# Designing a minibinder for a Nitrospirota peroxiredoxin

Target peroxiredoxin: MHYPYSSRNWRPPVKKIAVIITRGGWNNLLQACEWIALAAASGMEVRGYFRDEAAGRMTKAKIKELTMSSDYRGREAFVRDLLKKENKADLSKLMQTAKETGNVKFSVCKDSLKYFDLRVDELIPELDEVQNAEAFWKEAILPADQVLTF

Starting binder: NARRPLIIRDGDTVYRIRVRVNERTGAAVVVVVRTRGRRVERTERRYRNAGGLSVDQLLGLAAAAILAAS

The two are predicted to dock like this:
């Protein structure tokens, strides 16, 4: 079936992606940020949601810690230097850049703030919202075209 | 002087917190708009002197009260 173009002002619908980020390892957060940046650069609406261990990393004090999984044993210094050279060592900057590139918003899990005893004023400013899982489910997951988890 | 609003979502309930501080006088206004379906409730708290608290700290206090009640 041919797709009709009935107006010169018609545009295809914007694709929506929901990204759930749970693990707090720095390498996992980097993967999430890079896929989010790709989705933003592709013109998608992106909603990222930090839970559990990942939420615990979303403070001004912790966001720059380069904690790596055990699979990096023996290579930590090399990888750390490479990431600095590639401007990938500052996760909050990567998040800020993604928000500047496209329609990206980040939120953090309400319950996770309790688990890690975090005040809202300790959180990085790149977080746009605090929300519980039910809110994210209704507002981001159900309408999403794609869902990624990290 | 005005800061981005902080949004807290709890199921169908949305809280929007805005804080304005007059840096010359220390006066501050904290506004919370609670939306649930078609219901919109606005509360306002005024401080003659915010006691040196920043916009972020005032947002944090309002957020803590909301999170504790939910």
């Amino acid at each position: 079936m041919h797709y009709p173009y009935s107006s010169r002002n018609w545009r295809p619908p914007v694709k929506k992606i929901a990204v759930i980020i749970t693990r707090g390892g720095w390498n996992n957060l980097l993967q999430a940020c890079e896929w989010i940046a790709l989705a933003a650069a592709s013109g998608m609406e992106v909603r990222g949601y930090f839970r559990d261990e990942a939420a615990g990393r979303m403070t001004k004090a912790k966001i720059k810690e380069l904690t790596m999984s055990s699979d990096y044993r023996g290579r930590e210094a090399f990888v750390r230097d490479l990431l600095k050279k590639e401007n990938k060592a500052d996760l909050s900057k990567l998040m800020q850049t993604a928000k500047e590139t496209g329609n990206v918003k980040f939120s953090v899990c309400k319950d996770s703030l309790k688990y890690f005893d975090l005040r809202v004023d300790e959180l990085i400013p790149e977080l746009d919202e605090v929300q519980n899982a039910e809110a994210f489910w209704k507002e981001a997951i159900l309408p999403a075209d794609q869902v990624l988890t990290f | 002087n005005a800061r981005r609003p902080l949004i807290i979502r709890d199921g169908d309930t949305v809280y929007r917190i805005r804080v304005r501080v007059n840096e010359r006088t220390g006066a501050a206004v904290v506004v919370v708009v609670r939306t649930r379906g078609r219901r919109v409730e606005r509360t306002e708290r005024r401080y003659r002197n915010a006691g040196g608290l920043s916009v972020d700290q005032l947002l944090g206090l309002a957020a803590a009260a909301i999170l504790a009640a939910s």

All structures and binding effects described here are computed, not measured.

## The binder's first strand and helix

What do I7Y and L67I together do to the starting binder, our first reference?

Result: Predicted binding is essentially unchanged, so neither mutation is kept. On the strand, Tyr7 retains the backbone hydrogen bond to target Val130 but loses Ile7's contact with target Glu129. On the helix, Ile67 rests against target Lys110, as leucine does, and also reaches Lys114.

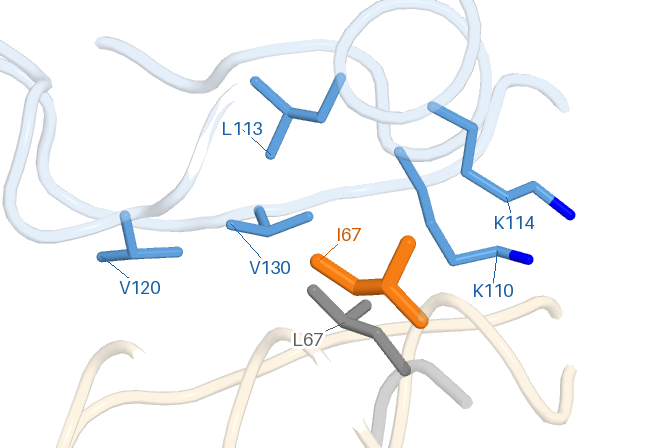
L67I near target Lys110 and Lys114, with the old side chain gray, the new one orange and target residues blue. Here and below, any dashes link polar atoms that lie close in one sampled model; the text goes by what most predictions agree on, which may be fewer bonds.

How does a mutant with R9E in the strand and D56Y in the helix compare?

Result: It is predicted to weaken binding greatly and is discarded. Binder Arg9 forms a salt bridge with target Glu129, while Asp56 only grazes target Lys60 and Asp121. The mutant cannot be placed reliably, but charge repulsion at position 9 is a plausible cause.

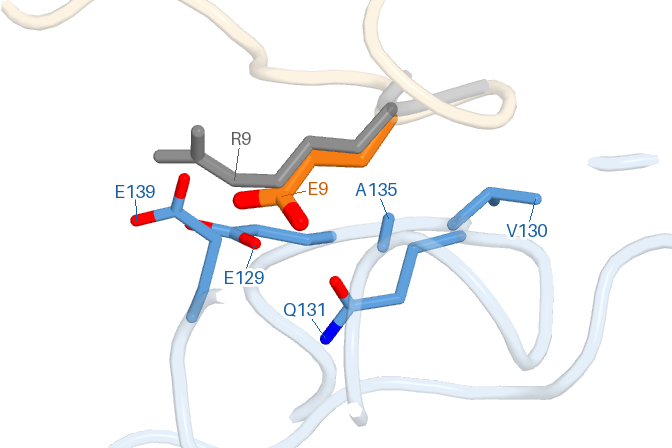
R9E laid onto the reference pose, near target Glu129, Gln131 and Glu139.

What about R9L with G11V, in the following loop?

Result: This pair is computed to be highly unfavorable and is dropped. Leucine cannot replace Arg9's salt bridge, and valine may restrict the loop where Gly11's backbone hydrogen-bonds to target Asn132. Without a dependable pose, neither explanation can be singled out.

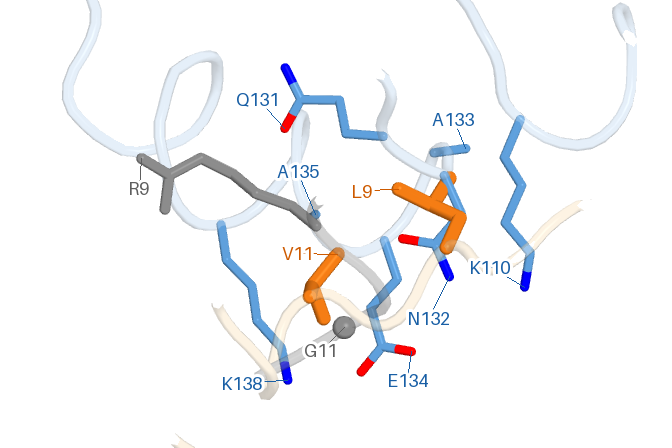
R9L and G11V laid onto the reference pose, near target Gln131, Asn132 and Ala135.

## The helix facing target Arg119 and Asp121

What follows from L61N alone?

Result: The mutation is predicted to strengthen binding, and this mutant becomes the reference. Binder Leu61 has no lasting target contact, whereas Asn61 hydrogen-bonds to target Arg119, probably because an amide suits that charged group better than a hydrocarbon does. Binder Ile8 also gains contact with target Val130.

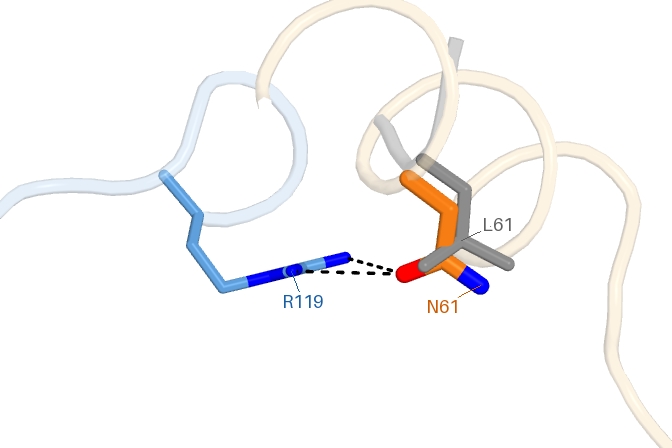
L61N beside target Arg119.

Next door in the helix, what does G60K do?

Result: Predicted binding weakens sharply, so glycine stays. Binder Gly60 just brushes target Arg119 and Asp121, and the lysine mutant has no reliable pose. There may be no room for a long side chain here.

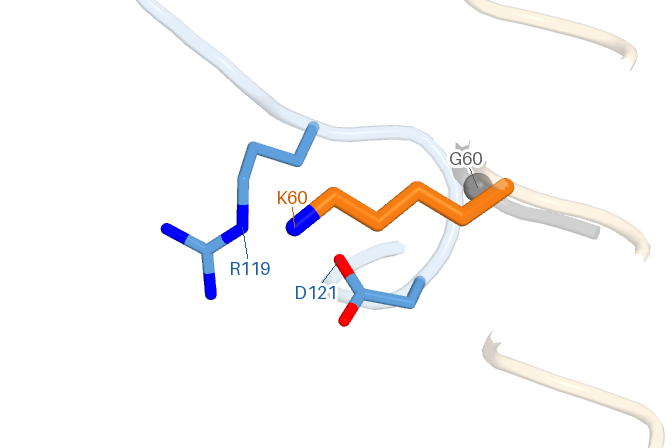
G60K near target Arg119 and Asp121.

How do the helix mutations D56W and A64V fare together?

Result: They are computed to be strongly unfavorable and are not retained. In this reference, binder Asp56 forms a salt bridge with target Lys60; tryptophan gives that up for a glancing contact with target Asp121. Val64, like alanine, only skims target Arg119. The bridge from binder Asp10 to target Lys110 also disappears, and the lost charge pairs may explain the decline.

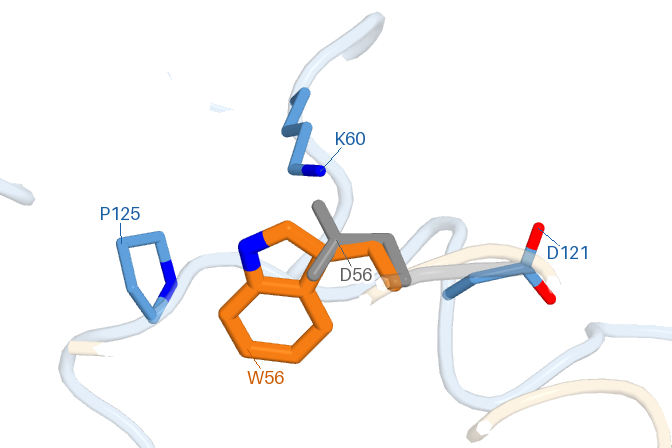
D56W near target Lys60, Asp121 and Pro125.

## The strand and loop along target Asp128 to Asn132

What does R9E do by itself?

Result: A large weakening of binding is predicted, and the reference stands. Binder Glu9 hydrogen-bonds to target Gln131, but in place of arginine's salt bridge it brings negative charge close to target Glu129 and Glu139. The pose shifts, and binder residues 9 and 11 lose their backbone bonds to target Asn132. Repulsion is the likely cause.

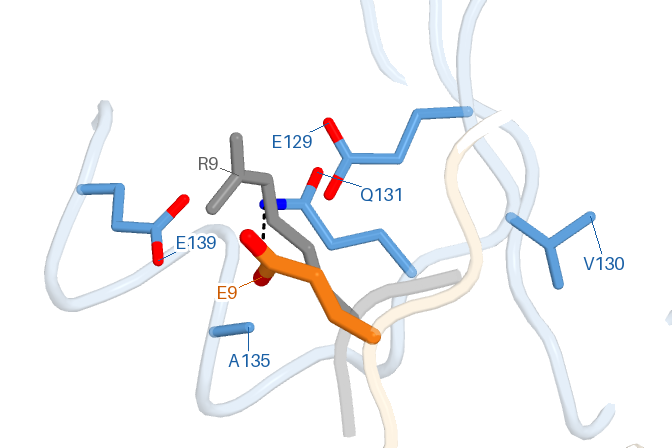
R9E near target Glu129, Gln131 and Glu139.

What is the effect of P5K and I7V, both in the strand?

Result: The pair is computed to be favorable and joins L61N in a new reference. Val7 keeps isoleucine's contacts and adds a backbone hydrogen bond to target Asp128. Binder Arg4, Leu6 and Leu59 gain contacts with target Pro125, Glu129 and Val120, respectively, while Ile8 loosens from Val130. Neither proline nor lysine at position 5 holds the target. Removing proline may let the strand pair better, but the mutations' shares cannot be separated.

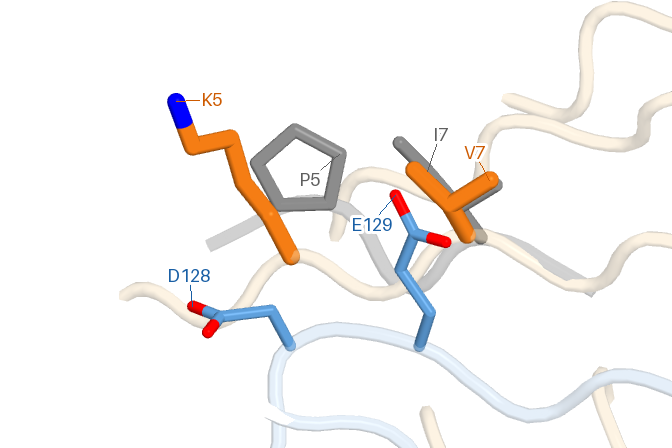
I7V and P5K, with target Asp128 and Glu129.

How does the loop respond to D10G?

Result: Predicted binding stays about level, and Asp10 is retained. Glycine forfeits the salt bridge to target Lys110 and the hydrogen bond to target Asn132. Binder Gly11 also loses its bond to Asn132, and Asp12 its bridge to target Lys138. The contacts do not explain why this costs so little.

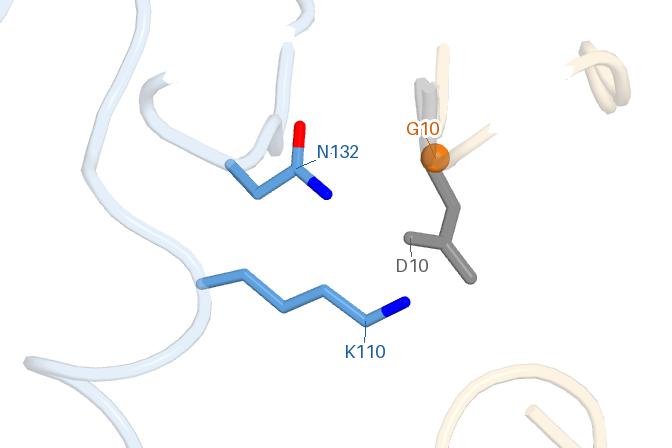
D10G near target Lys110 and Asn132.

Back on the strand, what does V7T do?

Result: It is computed to be roughly neutral, leaving the reference as it is. Threonine, branched like valine, makes the same backbone bonds to target Asp128 and Val130 and still lies against Glu129. Backbone pairing seems to matter more here than a fully nonpolar side chain.

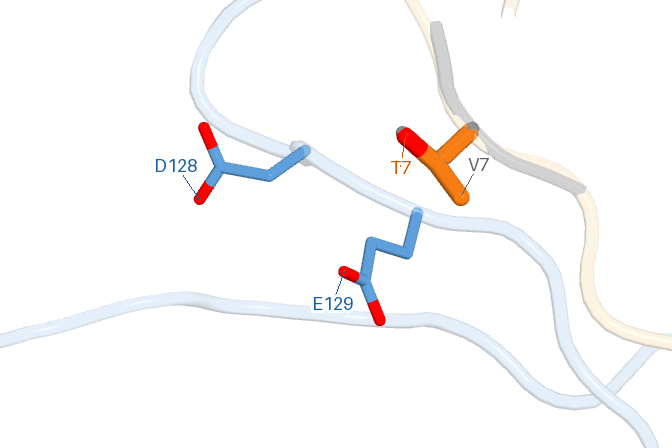
V7T beside target Asp128 and Glu129.

## The helix near target Lys110 and Arg119

What happens with L67S?

Result: This mutation is predicted to weaken binding and is set aside. Binder Leu67 leans on target Lys110, presumably along its hydrocarbon stem, while the short serine makes no lasting contact. Binder Arg4 gains a hydrogen bond to the backbone of target Ile124, but residues 9 to 11 lose theirs to target Asn132.

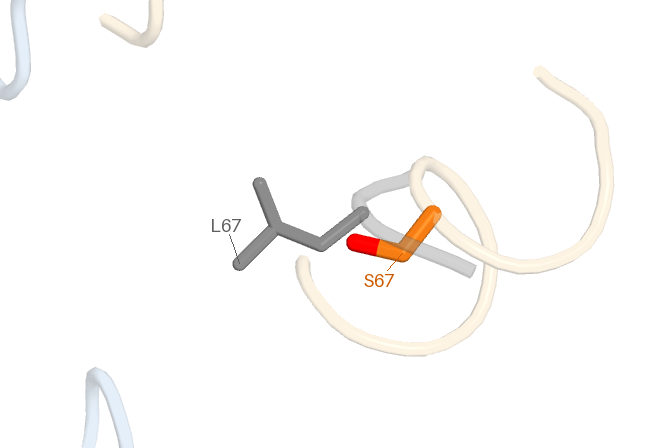
L67S, with the old binder laid onto the new pose and no target residue close enough to draw.

How does R4I in the strand combine with G60D in the helix?

Result: The combination is computed to be very unfavorable and is rejected. It replaces binder Arg4, which lies against target Pro125, and puts an acid near target Asp121. No trustworthy pose emerges. Together with G60K, this suggests crowding at position 60 whatever the charge, although R4I may contribute.

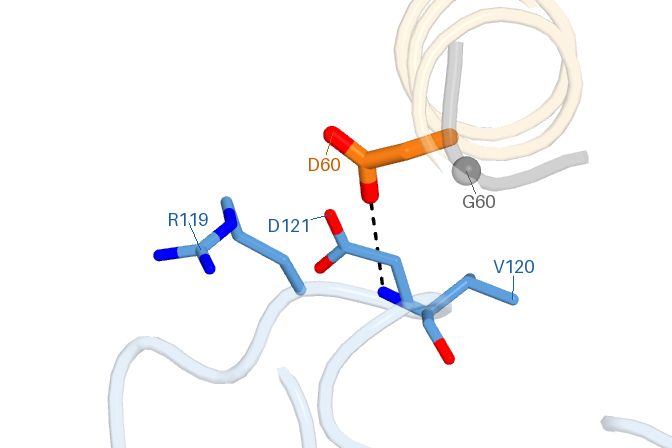
G60D near target Arg119, Val120 and Asp121.

What does L67Q do?

Result: Binding is predicted to weaken greatly, so Leu67 remains. Binder Gln67 loses leucine's contact with target Lys110 and only grazes Lys114. With isoleucine tolerated in a double mutant and both polar replacements unfavorable, this position appears to need a hydrophobic side chain.

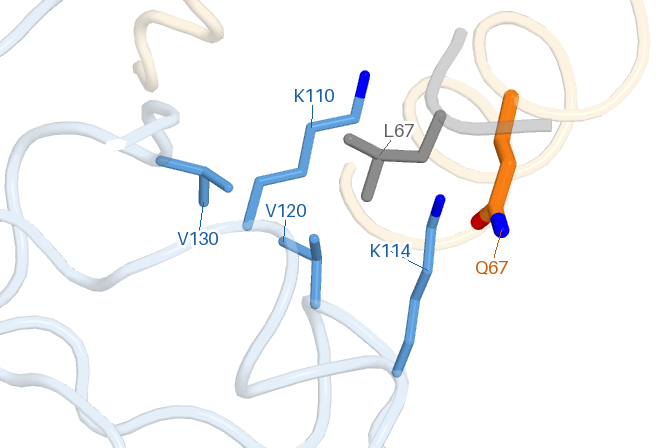
L67Q near target Lys110, Lys114, Val120 and Val130.

## The strand opposite target Glu129

What comes of pairing V7Y with I8T?

Result: The mutant is computed to be far less favorable and is not kept. In the reference, binder Val7 pairs with the target's backbone and Ile8 lightly touches target Val130; the mutant's placement is uncertain. Tyr7 was tolerated earlier, which points toward I8T, perhaps through loss of hydrophobic support for the strand. The backgrounds differ, however, so this is tentative.

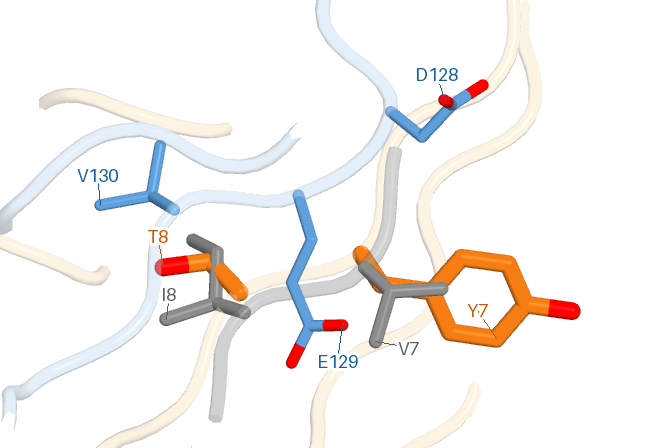
V7Y and I8T near target Asp128, Glu129 and Val130.

How do V7I and R9N perform together?

Result: They are predicted to strengthen binding, and both enter the reference. Binder Ile7 makes the same contacts as valine. Asn9 trades arginine's salt bridge for hydrogen bonds to target Glu129 and Glu139 while preserving the backbone pairing. Binder Leu6 gains contact with target Asp128, and Asp10 settles against target Lys110, now bonding to Asn132 through its backbone. The links from binder Gly11 and Asp12 are lost. A neutral amide serving both glutamates is a plausible advantage, though R9N is not tested alone.

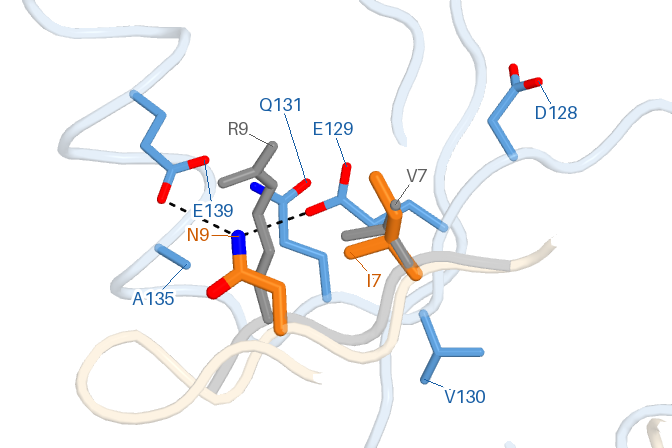
R9N and V7I near target Asp128, Glu129, Gln131 and Glu139.

What is the effect of A2R with N9R?

Result: This pair is computed to be unfavorable and is left out. Binder residue 2 has no steady target contact as alanine or arginine. Arg9 restores the salt bridge to target Glu129 and the earlier loop contacts, but loses the bond to target Glu139, along with the gains at Leu6 and Asp10. This supports a preference for Asn9, although an indirect effect of A2R cannot be excluded.

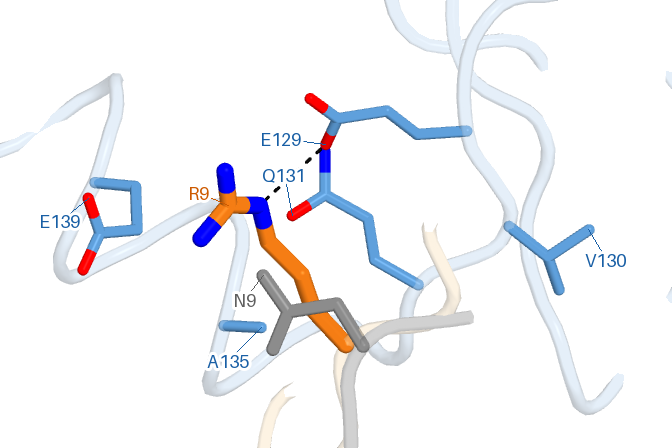
N9R near target Glu129, Gln131, Ala135 and Glu139.

## The whole interface

The best design carries P5K, R9N and L61N, with position 7 back at isoleucine. It is predicted to bind much more strongly than the starting binder, and its interface is modelled with confidence.

Final binder: NARRKLIINDGDTVYRIRVRVNERTGAAVVVVVRTRGRRVERTERRYRNAGGLSVDQLLGNAAAAILAAS

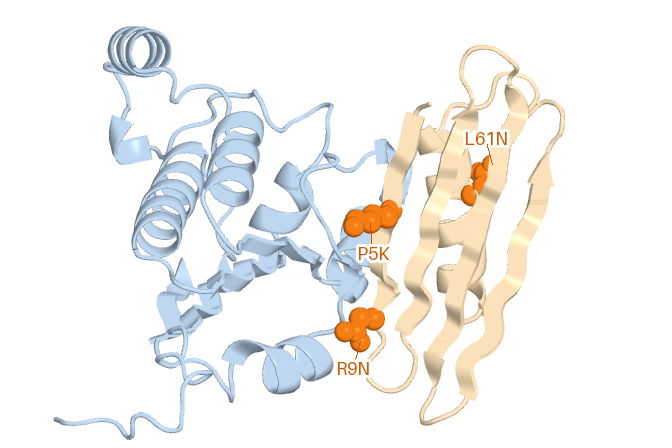
The final complex, with the target pale blue, the binder pale orange and side chains that differ from the start as orange spheres.

The predictions favor a binder strand whose backbone pairs with target Asp128, Val130 and Asn132 through positions 7 and 9. Position 7 accepts isoleucine, valine or threonine. Position 9 does best with asparagine, donating hydrogen bonds to target Glu129 and Glu139, with arginine a workable alternative. Binder Arg4 and Leu6 cover target Pro125 and Val120, and the better designs keep Ile8 and replace Pro5. The loop's salt bridges appear dispensable.

On the helix, the predictions favor Asn61 to meet target Arg119, glycine at position 60, and a hydrophobic residue at 67 against target Lys110. Binder Leu59 and Ala63 rest on target Val120, and Asp56 pairs with target Lys60.

The clearest things to avoid are an acid at binder position 9, a long side chain at 60 and a polar one at 67. Aromatics at 56, threonine at 8 and aspartate at 60 are also suspect, though each appears only alongside another mutation.